The starting design is a nanobody modelled against a helical face of the flagellar biosynthesis protein FlgN from Sphingomonadales. All structures and binding effects described here are computed predictions, not measurements.

Target: MVSELVDLVQSLAALMREETEMLRTGGRFGGIHEIAGAKARLVGALESRTAELDRIDSNWLDALEPDAKADLTVALGELKDASGPNAEALARQIDLTTEMMAAVTAEAKRITGTRHSVYGARGDLSRIDLPTPISHNSHY

Starting design: QLQLVESGGGLVQAGGSMRLSCAASGTISDYIVGWHRQAPGKQRELVAKIYDGYPIYDDSVKGRFTISRDNTKNTVYLQMNSLKVEDTAVYYCAALDISDGLPTYWGQGTQVTVSS

Predicted complex (target, then binder):
């Protein structure tokens, strides 16, 4: 019943660890977009499966056999441990992008002789912890 | 319906190497694909799995086994090095479709026997 959840959670943690390493070592932009897509698919599958289980039995988590519950608990711990560093690395990448856009905007205004900060932080994403990938859609 | 065919099993001496293959009948890009093994009298246990190029290994095989995937051949490999008698088991390929309701497909298994 829940072995699929354990598989999904473990794979998501592995992707987060890889994404974190790619961001820290300056991985290629295309590689980060590709891994972001994979994360989104795993998150979607996980959400869909937990919603299905909840519909069948809203107490499904309490009804798990002890071994199954232990397996899921370990996998969720691994995901939690991967999520903090992943979110930090993503936030740093968003901050760098925001700084670059601000610099471009400031240079354009200097050339025109005015300083106007119309282009700010992109939806304040630099202040939001974003464990899921943003760049998935930018490949289009 | 995805079909999985394992190959590469057989007899090998302890300390030896062997490569298992799992050929899929279709595209496996949205699948978590892995190897499980079952020794006589024991429950089936995870050995390794891979999604989108990112592997996970059971602690008992880390550093000795490598899982990889060739998308052009729809095939997943398990390279087993430094084999131990404890690795003796039937090895099963399994694929979990994460895009369509999470069905799991299993191969029929291939015997790996490690002799001392």
């Amino acid at each position: 019943m829940v072995s699929e959840l354990v598989d999904l959670v473990q794979s998501l943690a592995a992707l987060m660890r890889e994404e974190t390493e790619m961001l820290r070592t300056g991985g290629r932009f295309g590689g980060i977009h590709e891994i972001a897509g994979a994360k989104a698919r795993l998150v979607g599958a996980l959400e869909s499966r937990t919603a299905e289980l909840d519909r069948i039995d809203s107490n499904w988590l309490d009804a798990l056999e002890p071994d199954a519950k232990a397996d899921l608990t370990v996998a969720l711990g691994e995901l939690k441990d991967a999520s903090g560093p992943n979110a930090e690395a993503l936030a740093r990448q968003i901050d760098l992008t925001t700084e670059m856009m601000a610099a471009v905007t400031a240079e354009a205004k200097r050339i025109t002789g005015t300083r106007h900060s119309v282009y700010g932080a992109r939806g304040d994403l630099s202040r939001i912890d974003l464990p899921t990938p943003i760049s998935h859609n930018s490949h289009y | 319906q995805l079909q999985l065919v394992e190959s590469g099993g057989g007899l090998v001496q302890a300390g030896g190497s062997m490569r298992l293959s799992c050929a899929a009948s279709g595209t496996i890009s949205d699948y978590i694909v892995g190897w499980h093994r079952q020794a006589p009298g024991k429950q089936r246990e995870l050995v390794a799995k891979i999604y989108d190029g990112y592997p996970i290994y059971d602690d008992s095989v880390k550093g000795r086994f490598t899982i990889s995937r060739d998308n052009t051949k729809n095939t997943v490999y398990l390279q087993m090095n430094s084999l131990k008698v404890e690795d003796t088991a039937v090895y099963y390929c399994a694929a979990l479709d994460i895009s369509d309701g999470l069905p799991t497909y299993w191969g029929q298994g291939t015997q790996v026997t490690v002799s001392s």

Residues are numbered sequentially along each chain, not by an antibody scheme. The binder's Ile32 (CDR1), Tyr51 and Tyr54 (CDR2), and Ile98 and Leu102 (CDR3) cover a hydrophobic patch that includes target Leu8, Leu15, Ile35 and Leu42. Salt bridges join binder Lys49 to target Asp7, and binder Asp30 and Asp52 to target Arg41. Each step makes substitutions in the incumbent, the best binder so far.

## Step 1: Y54S + I56M

Binder Tyr54 lies against target Leu15, Glu18 and Ile35, and binder Ile56 against target Gln10 and Ala14. The variant is expected to bind about as well as the start, which remains the incumbent. Ser54 touches target Ala14 and Leu15, and Met56 keeps only Gln10. A new contact between binder Ile32 and target Ser11 may help offset the losses.

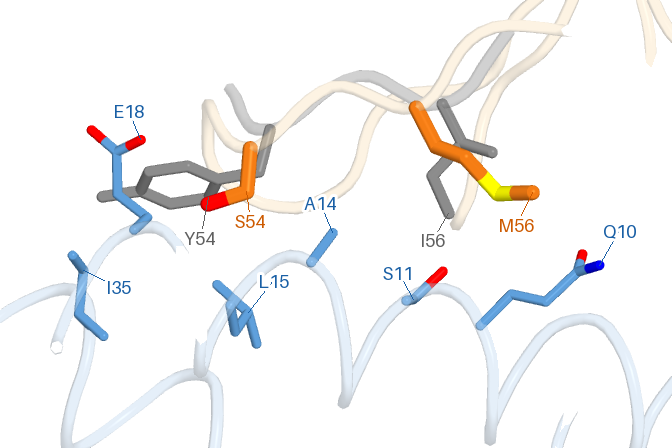
Y54S + I56M near target Gln10, Ala14, Leu15 and Glu18, with old side chains gray, new ones orange and target residues blue. In every panel, a dashed line is a polar contact in that particular model; the description keeps to bonds found in a majority of the models.

## Step 2: I32L + Y51F

Binder Ile32 touches target Asp7 and Leu8, while binder Tyr51 contacts target Leu15, Ala38 and Leu42 and hydrogen-bonds to Arg41. A far weaker binder is expected, and it cannot be placed reliably on the target. Losing the tyrosine hydroxyl, reshaping position 32, or both could be responsible.

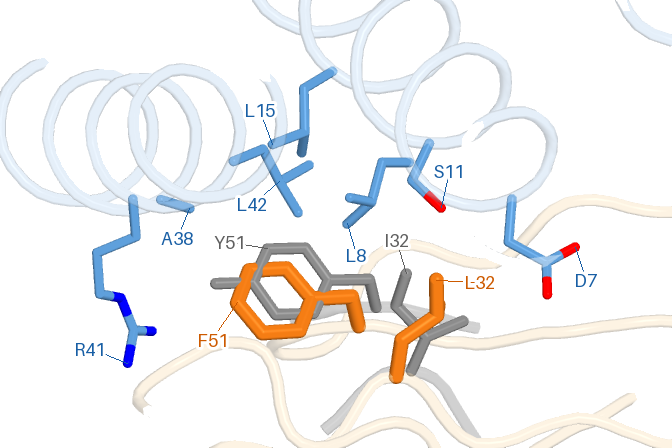
I32L + Y51F beside target Asp7, Leu8, Leu15, Arg41 and Leu42.

## Step 3: I56H

Binder Ile56, resting on target Gln10 and Ala14, now changes alone. The result is expected to be a stronger binder and becomes the incumbent. His56 touches only target Gln10. A polar ring may suit that amide, although no new contact explains the gain.

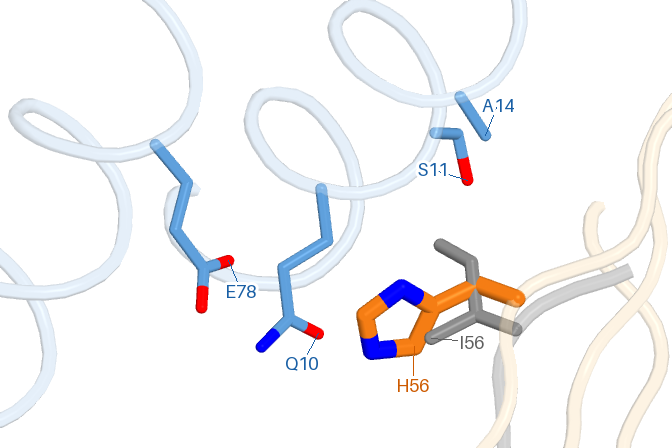
I56H with target Gln10, Ser11, Ala14 and Glu78.

## Step 4: D30L + Y54R

Binder Asp30 pairs with target Arg41, and binder Tyr54 covers target Leu15, Glu18 and Ile35. Predicted binding is far weaker, with no dependable placement. The cause could be the removed salt bridge or a charge introduced beside hydrophobic residues.

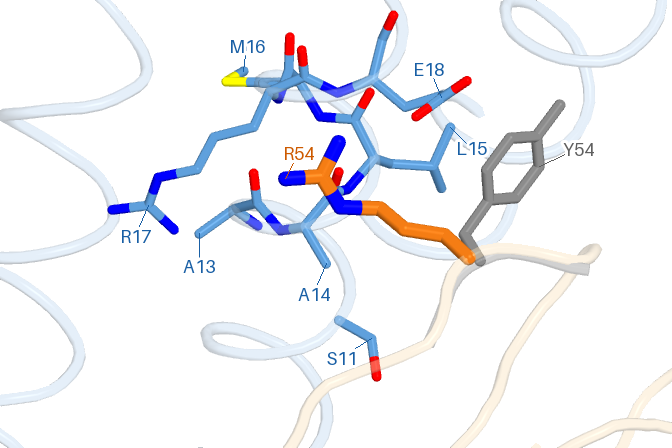
Y54R, overlaid on the incumbent's pose, near target Ala14, Leu15, Arg17 and Glu18.

## Step 5: K49H + I98W

Binder Lys49 forms a salt bridge with target Asp7 and a hydrogen bond with Gln10; binder Ile98 sits against target Leu8 and Arg41. This variant is expected to be a much weaker binder, and its position is uncertain. Histidine probably lacks lysine's reach and charge, and tryptophan may be too bulky, but their effects cannot be separated.

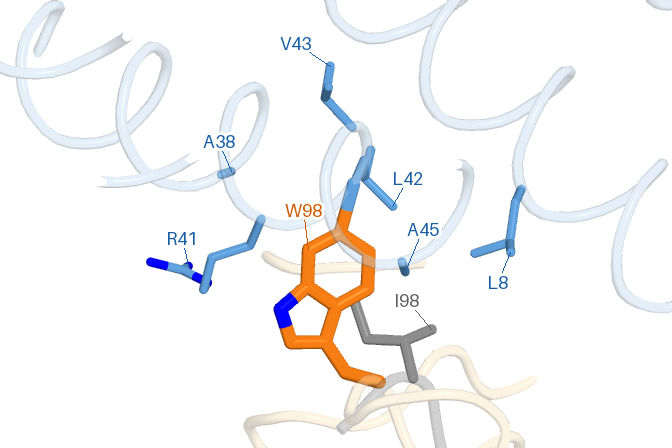
I98W among target Leu8, Arg41, Leu42 and Ala45.

## Step 6: K49E + L96W

Binder Lys49, the partner of target Asp7 and Gln10, changes along with binder Leu96, which touches target Glu4 and Asp7. Far weaker binding is expected, and no trustworthy complex emerges. Glu49 would plausibly repel target Asp7, while Trp96 may crowd the helix.

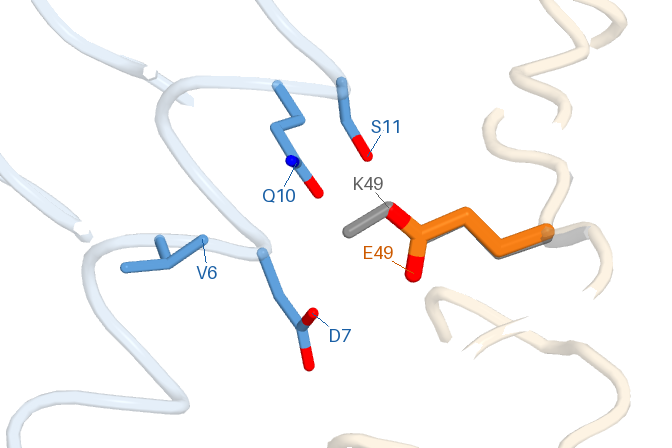
K49E, overlaid on the incumbent's pose, near target Asp7 and Gln10.

## Step 7: Y54M

Methionine replaces the binder ring that contacts target Leu15, Glu18 and Ile35. The expected result is a weaker binder. Met54 trades target Ile35 for Ala14, binder His56 gains a hydrogen bond to target Gln10, and binder Asp52 loses its salt bridge. These losses may matter, but Ser54 also gives up Ile35 in step 1 without a net cost, so the explanation is incomplete.

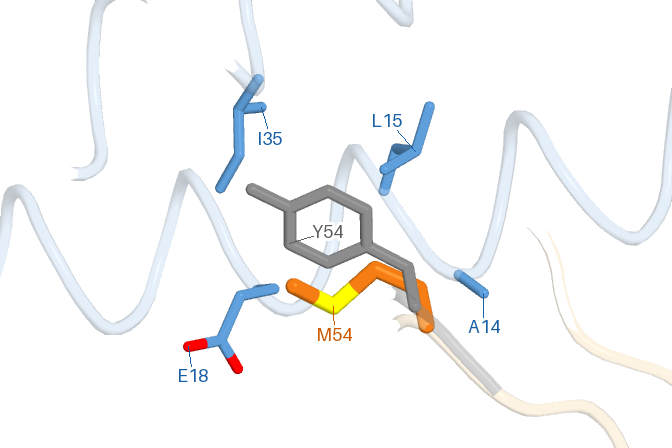
Y54M against target Ala14, Leu15, Glu18 and Ile35.

## Step 8: H56R + L96H

Binder His56 rests on target Gln10, and binder Leu96 on target Glu4 and Asp7. Replacing both is expected to give a far weaker binder. No reliable pose is available to show why; loss of the leucine's fit is plausible, though Arg56 may contribute.

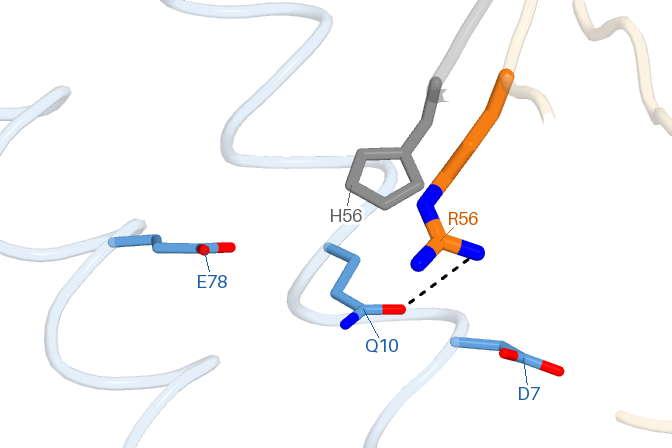
H56R near target Asp7, Gln10 and Glu78.

## Step 9: L96N

Binder Leu96, lying against target Glu4 and Asp7, becomes a polar residue of similar size. This alone is expected to weaken binding greatly, leaving the binder's placement unresolved. Despite its acidic neighbours, the position seems to need nonpolar packing.

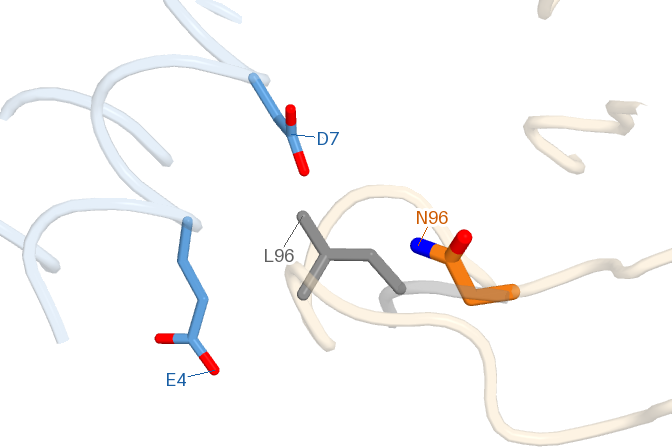
L96N beside target Glu4 and Asp7.

## Step 10: D52H + L102K

Binder Asp52 touches target Ala38 and pairs with Arg41, while binder Leu102 contacts target Glu4, Leu8 and Arg49. Expected binding is essentially unchanged, and the incumbent stays. His52 and Lys102 only graze target Ala38 and Arg49, respectively, and binder Leu96 leaves target Asp7. In possible compensation, the backbones of binder Asp97 and Asp100 hydrogen-bond to target Arg49, and binder Ile32 reaches target Ser11.

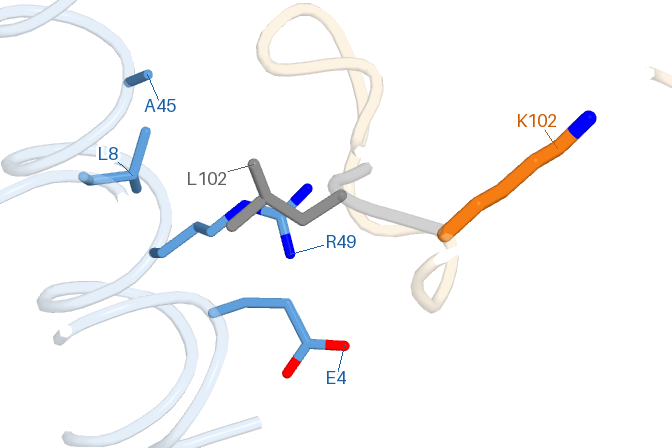
L102K with target Glu4, Leu8, Ala45 and Arg49.

## Step 11: I98D

Aspartate replaces binder Ile98, which contacts target Leu8 and Arg41. The variant is expected to be a far weaker binder and has no well-defined pose. Burying a carboxylate against leucine probably costs more than pairing with the arginine could repay.

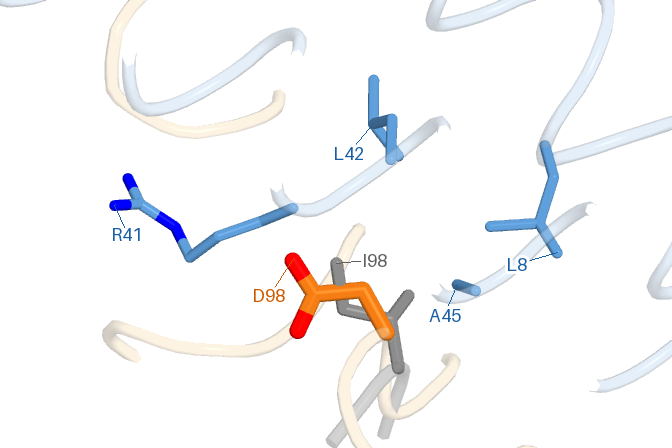
I98D among target Leu8, Arg41, Leu42 and Ala45.

## Step 12: I32L

Binder Ile32, against target Asp7 and Leu8, is exchanged for its isomer. A weaker binder is expected. Leu32 keeps only target Asp7, binder Leu96 loses that same residue, and binder Ile98 loses target Leu8 and Arg41. Isoleucine's branching may therefore help seat CDR3.

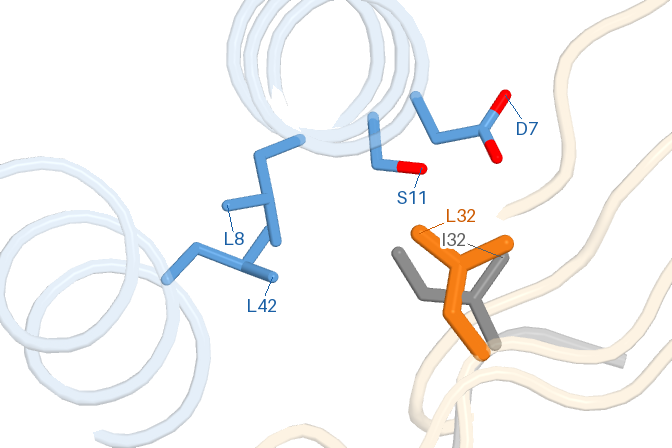
I32L near target Asp7, Leu8, Ser11 and Leu42.

## Step 13: L96K

A positive side chain replaces binder Leu96 beside target Glu4 and Asp7. Binding is expected to be far weaker. Lys96 does form a salt bridge with target Glu4, but packing is lost between binder Lys49 and target Asp7, and between binder Leu102 and target Glu4 and Leu8. The charge pair apparently cannot make up for a looser fit.

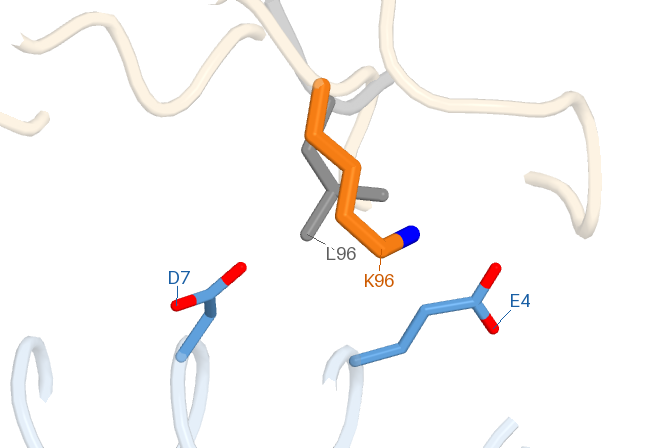
L96K beside target Glu4 and Asp7.

## Step 14: D52M + S99T

Binder Asp52 contacts target Ala38 and pairs with Arg41, whereas binder Ser99 has no consistent partner. The pair is expected to yield a weaker binder. Met52 lies against both target residues without the salt bridge, and Thr99 makes no lasting contact. The lost bridge may tell here because, unlike in step 10, no new hydrogen bonds offset it.

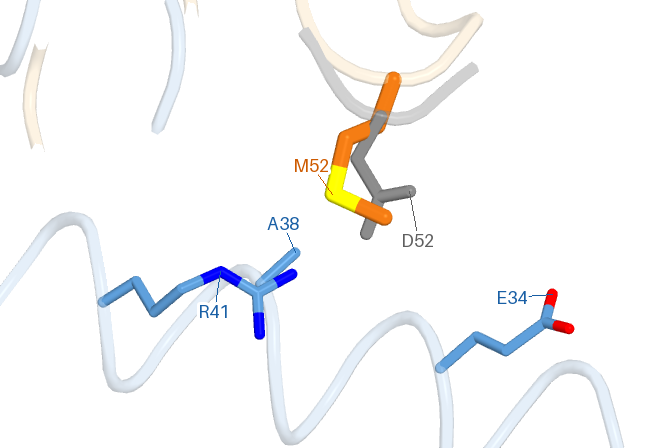
D52M with target Glu34, Ala38 and Arg41.

## Step 15: Y51W + L102N

Binder Tyr51 contacts target Leu15, Ala38 and Leu42 and hydrogen-bonds to Arg41; binder Leu102 touches target Glu4, Leu8 and Arg49. The variant is expected to be a stronger binder and becomes the incumbent. Trp51 packs against target Ala38, Arg41 and Leu42 and hydrogen-bonds to the Ala38 backbone. Backbone hydrogen bonds link binder Asp97, Asp100 and Asn102 to target Arg49, and binder Thr104 to target Glu4. These gains seem to outweigh losing binder Asp52's salt bridge and binder Ile32's contact with target Asp7, though neither substitution can be credited alone.

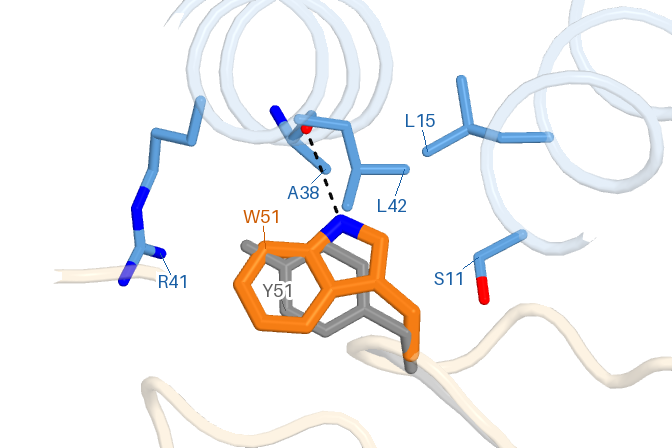
Y51W among target Leu15, Ala38, Arg41 and Leu42.

## The resulting design

The best design carries Y51W + I56H + L102N. It is expected to be a far stronger binder than the start, and its interface is predicted with confidence.

Final design: QLQLVESGGGLVQAGGSMRLSCAASGTISDYIVGWHRQAPGKQRELVAKIWDGYPHYDDSVKGRFTISRDNTKNTVYLQMNSLKVEDTAVYYCAALDISDGNPTYWGQGTQVTVSS

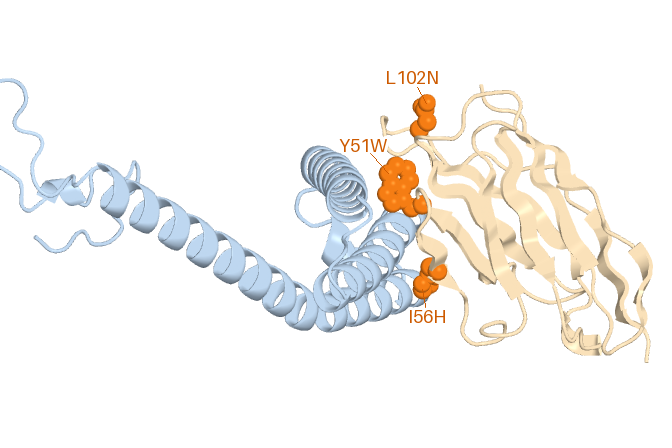
The final complex, with the target pale blue, the binder pale orange and side chains that differ from the start as orange spheres.

For this face of FlgN, the predictions favor closely fitting aliphatic side chains at binder positions 32, 96 and 98, gathered around target Leu8. They also favor rings in CDR2: Trp51 (tested only with Asn102) against target Ala38, Arg41 and Leu42, binder Tyr54 over target Leu15 and Ile35, and binder His56 at target Gln10. Binder Lys49 and Asp30 supply opposite charges to target Asp7 and Arg41 and appear worth keeping, although neither is changed alone. Binder position 102 accepts polar residues in variants where the CDR3 backbone engages target Arg49.

The predictions disfavor polar or charged replacements at binder positions 96 and 98, even beside an opposite charge, as well as leucine at 32 and methionine at 54. Tryptophan at 96 or 98 is also suspect, on the weaker evidence of paired substitutions.